Target, bacterial integration host factor subunit alpha: MTLTKDTLIEMIRDKVGFPVKEAKDILETVLEEIKQKLEEGREVKISGFGKWTVKEKRSRPGRNPHTGQRIEITARRVVTFHPSDKLRESVNRQERVTDTGTSGDDEFE

Starting binder, a 75-residue miniprotein: SSLSALERLLSRLIDEAPDAAEEAERRMQRLIEEAQEEADGPLTDEQIAEIIEASLMIFIMFALEAIEERRRRRQ

The two are predicted to dock like this:
């Protein structure tokens, strides 16, 4: 079955019982609301789910640690998703089983 | 607003398919990382908004699949 916005709206209504008008509004308009939040310089946050943050990194000189060659680390923007406590509780059940290389403490075993 | 409706939808999906949340978030994170790696320069606001929207759609898609799979196993 081909996945389209119309198909997704029907699945949302049929599988979750979510109001179809609201589902359609999400799929048709959420991009513009996200753009507006970004233009305001604010993070995009969805309560109970998480937030996306945007950090701007300035251009700076750097070096290749293997060759020592001078390089320029160009200005960039980094998007990061931070899950809410509610979502994190679901993820942490599975992530603990597969945990290796976590940037937290005690990652060497 | 559509963000408010999205809050309600995502809350329902997490409640209905908590076991799918790990894979759905992993797919979101991978999409975000890959889209940023493929950019040829600093991301524009439009590109960032598209990445955020796509990551939401990926989560919704996987949560809906998990709900459907659970219903099939119970039938």
């Amino acid at each position: 079955m081909t996945l389209t916005k119309d198909t997704l709206i029907e699945m949302i209504r049929d599988k979750v019982g979510f109001p179809v008008k609201e589902a359609k509004d999400i799929l048709e308009t959420v991009l513009e609301e996200i753009k507006q939040k970004l233009e305001e310089g604010r993070e995009v946050k969805i309560s109970g789910f998480g937030k996306w943050t945007v950090k701007e990194k300035r251009s700076r000189p750097g070096r290749n640690p293997h060759t020592g060659q001078r390089i320029e680390i160009t200005a960039r923007r980094v998007v990061t998703f931070h899950p809410s406590d509610k979502l994190r509780e679901s993820v942490n059940r599975q992530e603990r089983v597969t945990d290796t290389g976590t940037s937290g403490d005690d990652e060497f075993e | 607003s559509s963000l408010s409706a999205l809050e309600r939808l995502l809350s329902r999906l997490i409640d209905e398919a908590p076991d799918a949340a790990e894979e759905a978030e992993r797919r979101m994170q991978r999409l975000i990382e890959e889209a940023q790696e493929e950019a040829d320069g600093p991301l524009t606001d439009e590109q960032i908004a598209e990445i955020i929207e796509a990551s939401l759609m990926i989560f919704i898609m996987f949560a809906l699949e998990a709900i459907e799979e659970r219903r099939r196993r119970r039938q």

The binder's three helices cover a largely nonpolar site. Helix 1 meets target I26, I46 and F49, helix 2 follows the strand bearing target V79 and F81, and helix 3 runs from target R77 past W52 to K15. All structures here are computed, so every effect on binding is a prediction.

Each candidate makes replacements in the baseline, the best design so far, which is initially the starting binder. Replaced residues always belong to the binder.

## Candidate 1: S55→Y + L64→Y

In helix 3, S55 hydrogen-bonds to target W52, and L64 rests on target M11 and I12. With both replacements, predicted binding comes out weaker than the baseline's.

Y55 trades the hydrogen bond for packing against target F49, W52 and F81, while Y64 meets target P19 instead. The binder shifts, suggesting that the original fit cannot accommodate both rings.

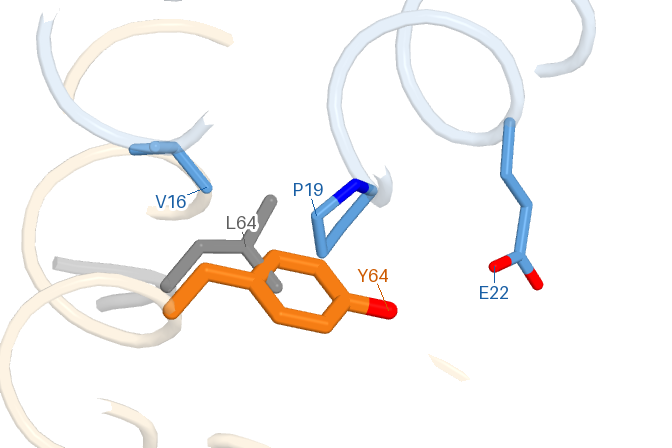
L64→Y near target V16, P19 and E22, with the old binder overlaid on the new pose, the old side chain gray, the new one orange and target residues blue. These views use one predicted model apiece and draw its polar contacts as dashes; the text counts only contacts that most of the models share.

## Candidate 2: L10→Y + S11→T + E68→H

Helix 1's L10 lies against target I46 and F49, and S11 hydrogen-bonds to target K86. Helix 3's E68 forms a salt bridge with target K15. In this model, the replacements appear to leave the binder far worse at binding.

The pose moves, Y10 exchanges target I46 for L87, and both polar links disappear. Tyrosine may fit poorly where leucine sat, though its effect is not isolated.

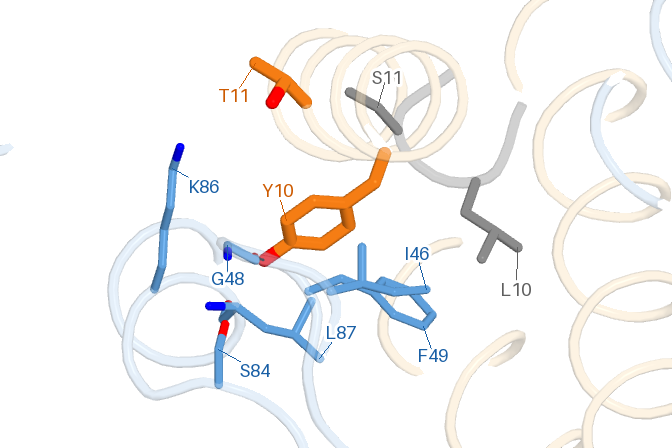
L10→Y + S11→T beside target I46, F49, K86 and L87.

## Candidate 3: L10→K + D19→E + A21→M

L10 contacts target I46 and F49. In helix 2, D19 has no lasting partner and A21 grazes target L87 and S90. This variant's predicted binding is far weaker than the baseline's.

M21 settles against target L87 and E19 stays free. K10 hydrogen-bonds to target S47's backbone but loses I46, and the binder shifts again. Placing a charge in this oily patch is probably costly.

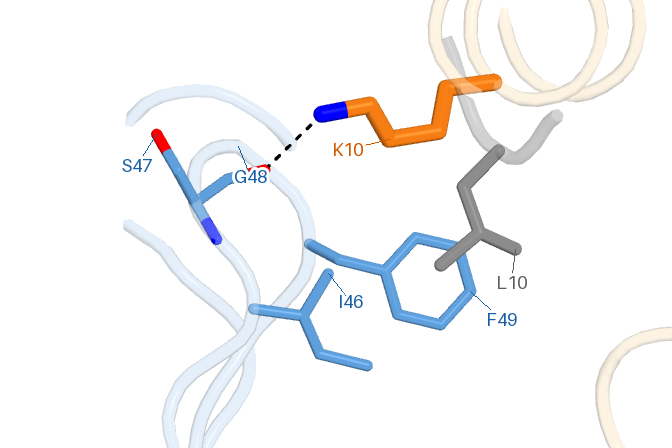
L10→K among target I46, S47, G48 and F49.

## Candidate 4: Q36→K + E68→T

Q36, in helix 2, touches target V78 and V79 and hydrogen-bonds to the latter's backbone. E68 pairs with target K15. In simulations, this variant is predicted to bind about as favorably as the baseline.

K36 only brushes the valines, and T68 touches target K15 without a salt bridge. Both polar links seem dispensable, perhaps because water competes for them.

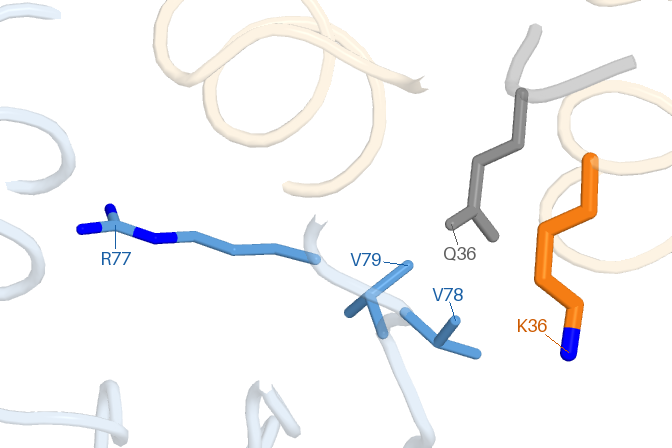
Q36→K alongside target R77, V78 and V79.

## Candidate 5: E7→K + E25→D + I67→A

Helix 1's E7 leans on target I46 and S47, helix 2's E25 on target F81 and P83, and helix 3's I67 skims target K15 and V16. Once these are replaced, the modeled interaction is undermined.

K7 and D25 keep only faint contacts, and A67 has no steady partner. The likely cost is lost packing, which even charged side chains supply through their carbon atoms.

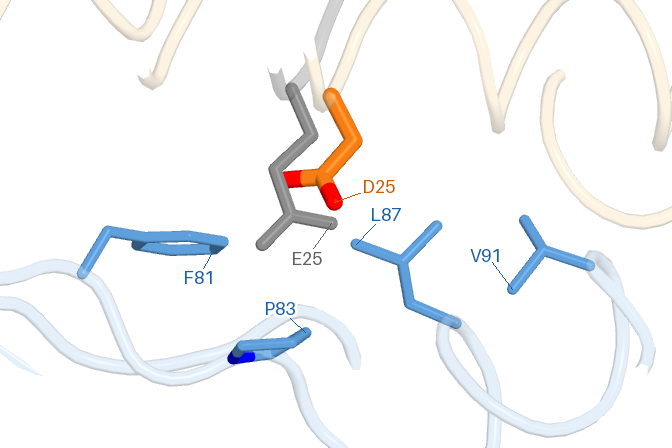
E25→D near target F81, P83 and L87.

## Candidate 6: S11→W + A49→Y

S11 hydrogen-bonds to target K86, while A49 in helix 3 sits against target I34 and K35. With these replacements, computed binding comes out weaker than the baseline's.

W11 lies on target K86 without the bond, and Y49 additionally reaches target L31. Helix 1 loses contacts near its start, so the added bulk may disturb the fit.

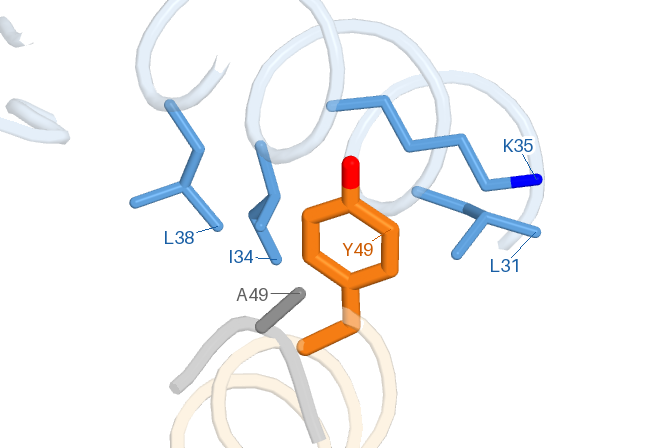
A49→Y against target L31, I34 and K35.

## Candidate 7: L3→M + E22→R

L3, early in helix 1, touches target E33 and K37. E22 in helix 2 touches target V91. In this model, the pair appears to leave binding no better or worse.

M3 keeps only target E33. R22 retains target V91 and adds a salt bridge to E95, with no evident net benefit.

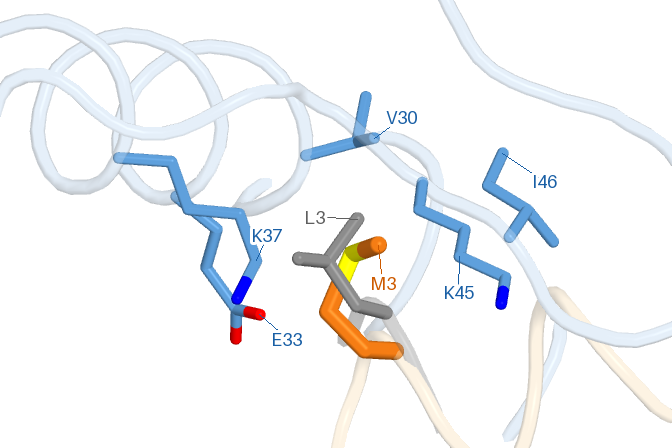
L3→M near target E33, K37 and I46.

## Candidate 8: A21→H + E22→W

A21 lightly touches target L87 and S90, and E22 rests on target V91. Predicted binding for this variant is on par with the baseline's.

H21 now leans on target L87, while W22 still meets only V91. There seems to be room for rings here, but little for them to gain.

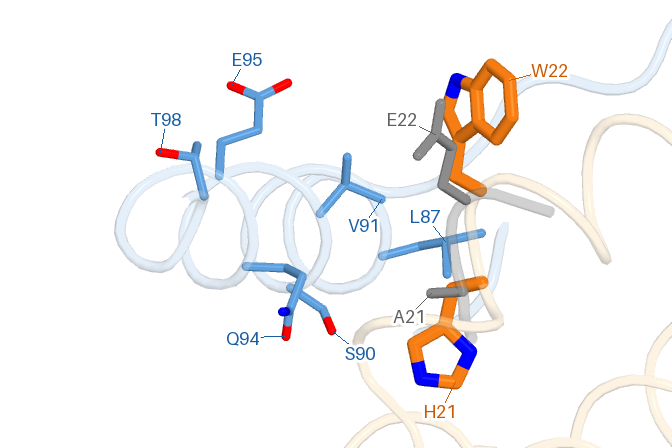
A21→H + E22→W beside target L87, S90 and V91.

## Candidate 9: D45→S + I60→E + R71→V

Along helix 3, D45 forms a salt bridge with target R77, I60 contacts target I12, and R71 hydrogen-bonds to target K15's backbone. In simulations, the variant is expected to bind far less favorably than the baseline.

S45 hardly reaches the target, E60 moves to target A23, and V71 loses contact. Introducing charge beside nonpolar target I12 is a plausible cause, although all three losses could contribute.

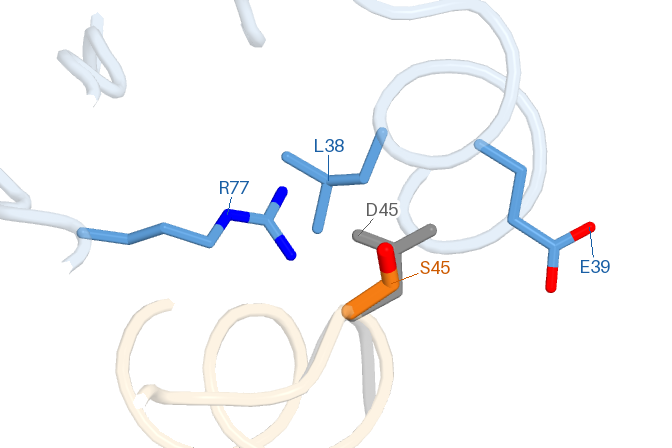
D45→S near target L38, E39 and R77, with the old binder overlaid on the new pose.

## Candidate 10: L3→F + E22→M + Q29→S

L3 touches target E33 and K37, and E22 target V91. Helix 2's Q29 lies on target F81 and hydrogen-bonds to its backbone. Once these are replaced, the predicted interaction is roughly preserved.

F3 adds target I34, V44 and I46, M22 keeps V91, and S29 disengages. The gain and loss may cancel, or neither may matter much.

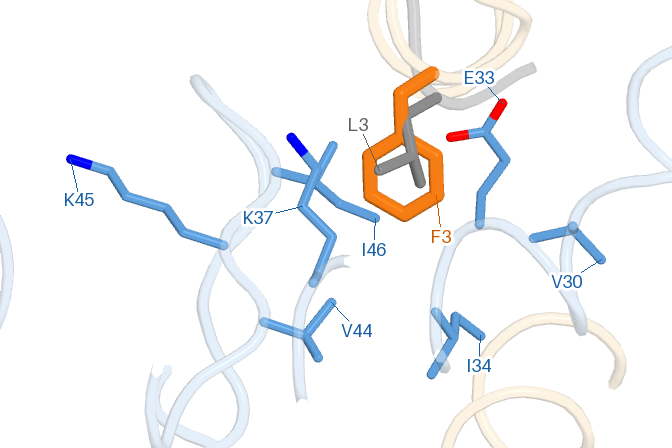
L3→F among target E33, I34, K37, V44 and I46.

## Candidate 11: Q29→Y + Q36→F + M57→I

Q29 and Q36 hydrogen-bond to the backbone of target F81 and V79, respectively. Helix 3's M57 contacts target L27. With these replacements, modeled binding comes out weaker than the baseline's.

Y29 keeps its bond, F36 lies along target R77 to V79 without one, and I57 switches to target L8. Losing Q36's bond was tolerated earlier. A likelier contributor is the loss of a backbone hydrogen bond between the binder's loop residue L43 and target R77.

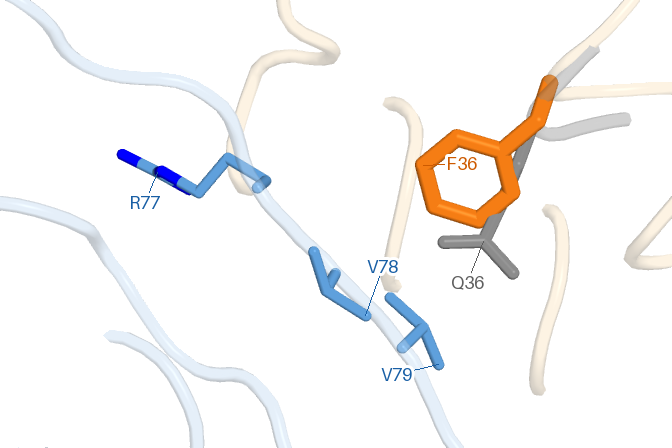
Q36→F along target R77, V78 and V79.

## Candidate 12: L3→M + D19→E + E22→K

L3 meets target E33 and K37, D19 has no steady partner, and E22 meets target V91. In this model, the replacements appear to leave binding about unchanged.

M3 keeps target E33, E19 remains unengaged, and K22 keeps target V91. Position 22 again seems indifferent to charge.

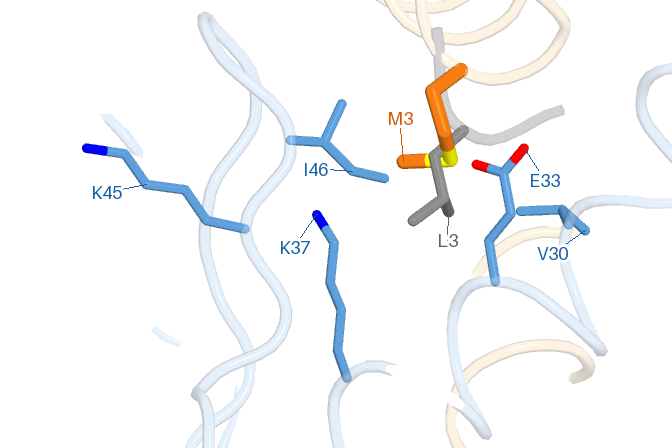
L3→M beside target V30, E33 and K37.

## Candidate 13: E22→R + D45→I + A66→G

E22 contacts target V91, D45 pairs with target R77, and helix 3's A66 makes no lasting contact. This variant's predicted binding is stronger than the baseline's, and it becomes the new baseline.

R22 spreads across target L87, R88 and V91, while G66 stays clear. I45 gives up the salt bridge but packs against target L38 and R77. Since R22 brought no net gain earlier, nonpolar packing at 45 is a reasonable, though untested, explanation.

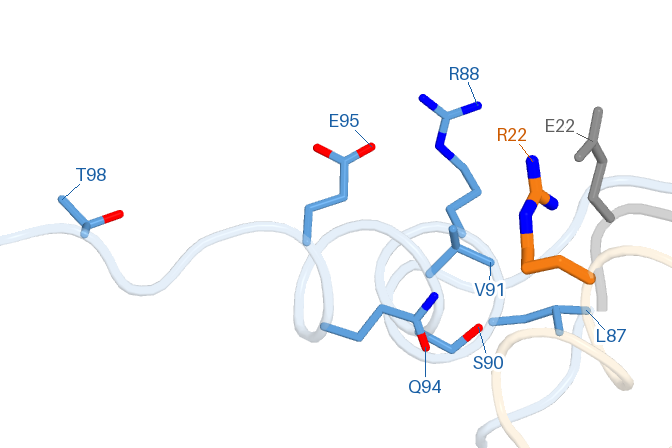
E22→R near target L87, R88 and V91.

## Candidate 14: E46→D + E53→S

In helix 3, E46 forms a salt bridge with target K35, and E53 lies over target V30 and L31. In simulations, this variant is predicted to bind less favorably than the new baseline.

D46 preserves the bridge, but S53 only grazes target L31 and I34. Serine is probably too short to cover this nonpolar surface.

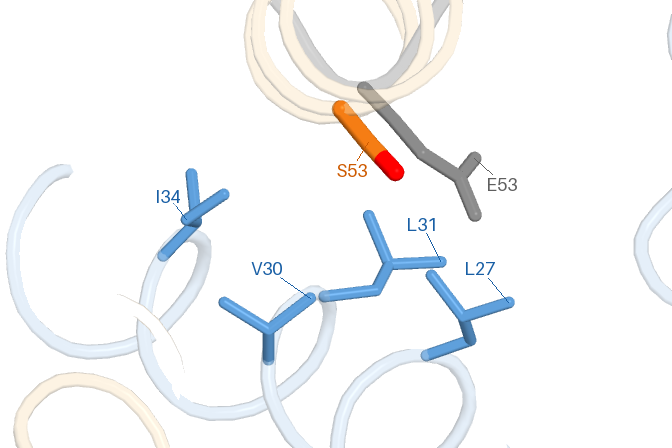
E53→S facing target V30, L31 and I34.

## Candidate 15: S2→N + L3→R

At the start of helix 1, S2 hydrogen-bonds to target T29 and E33, and L3 contacts target E33. Once both are replaced, the computed interaction is undermined.

N2 keeps the bond to target T29 but not E33. R3 bonds to target K45's backbone while approaching positively charged K37. Repulsion there could explain why uncharged methionine and phenylalanine seem better tolerated.

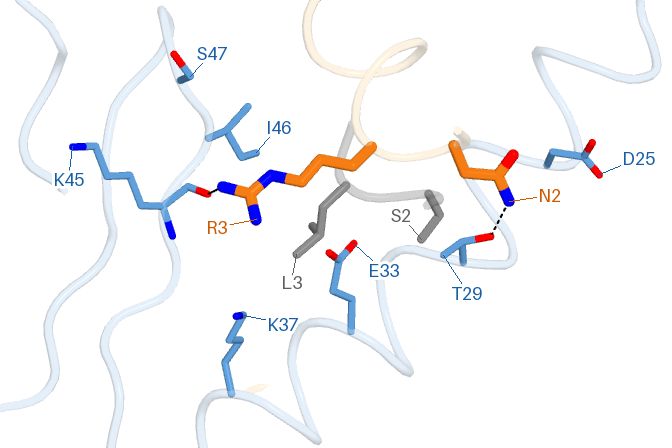
S2→N + L3→R near target T29, E33, K37 and K45.

## Candidate 16: L3→M + M61→Y

The binder's L3 contacts target E33, and M61 in helix 3 touches target L3. With these replacements, predicted binding comes out stronger than the baseline's, so both are carried forward.

M3 stays on target E33, while Y61 spans target M1, L3 and M11. M3 featured in earlier ties, so the ring's broader nonpolar contact is the likelier source of the gain.

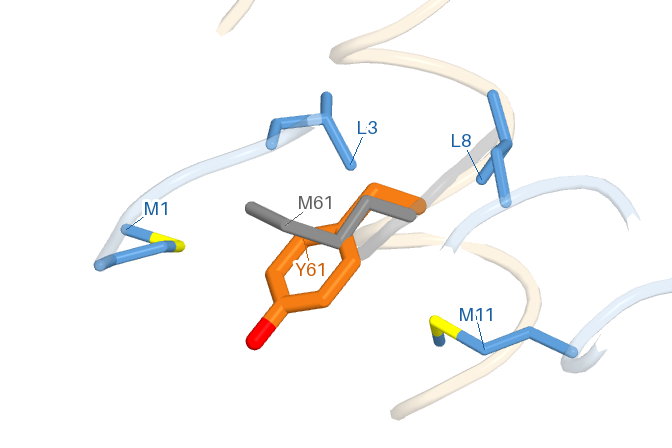
M61→Y among target M1, L3, L8 and M11.

## Candidate 17: I67→F + E68→D

I67 brushes target V16, and E68 forms a salt bridge with target K15. In this model, the pair appears to leave the binder worse at binding than the baseline.

F67 rests on target K15 and V16, and D68 retains the bridge. These local contacts do not explain the decline.

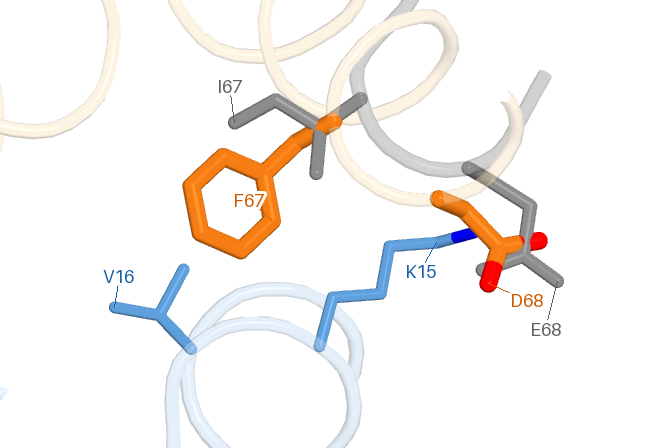
I67→F + E68→D beside target K15 and V16.

## The resulting design

Candidate 16 is the best overall, carrying L3→M + E22→R + D45→I + M61→Y + A66→G. Its interface is modeled with confidence, and its predicted binding is far stronger than the starting binder's.

Final sequence: SSMSALERLLSRLIDEAPDAAREAERRMQRLIEEAQEEADGPLTIEQIAEIIEASLMIFIYFALEGIEERRRRRQ

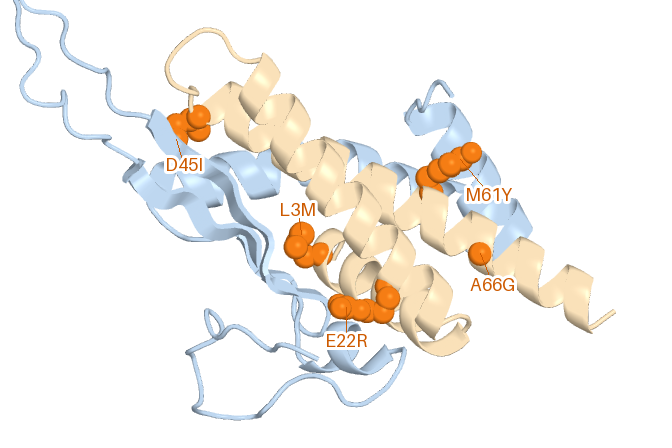
The final complex, with the target pale blue, the binder pale orange and side chains that differ from the start shown as orange spheres.

The predictions favor a broad nonpolar core. Binder L6, L10, M28, I52, L56 and F59 cover the region around target I46, F49 and W52. Binder L9, I60 and L64 surround target I12, and I48 meets target L38 and V79. The gains accompany extensions of this surface: isoleucine at binder position 45 against target L38, and tyrosine at 61 against the target's N-terminal region.

The models also favor keeping binder S55 and A49 small, E25 and E53 long enough to pack, and the hydrogen bonds from S11 to target K86 and from L43 to target R77. Binder position 22 tolerates varied side chains, and position 3 accepts nonpolar ones.

They argue against charge at binder positions 10 and 60, arginine at 3, and added rings at 10, 55 or 64. Because every replacement was made alongside others, these position-by-position preferences remain inferences.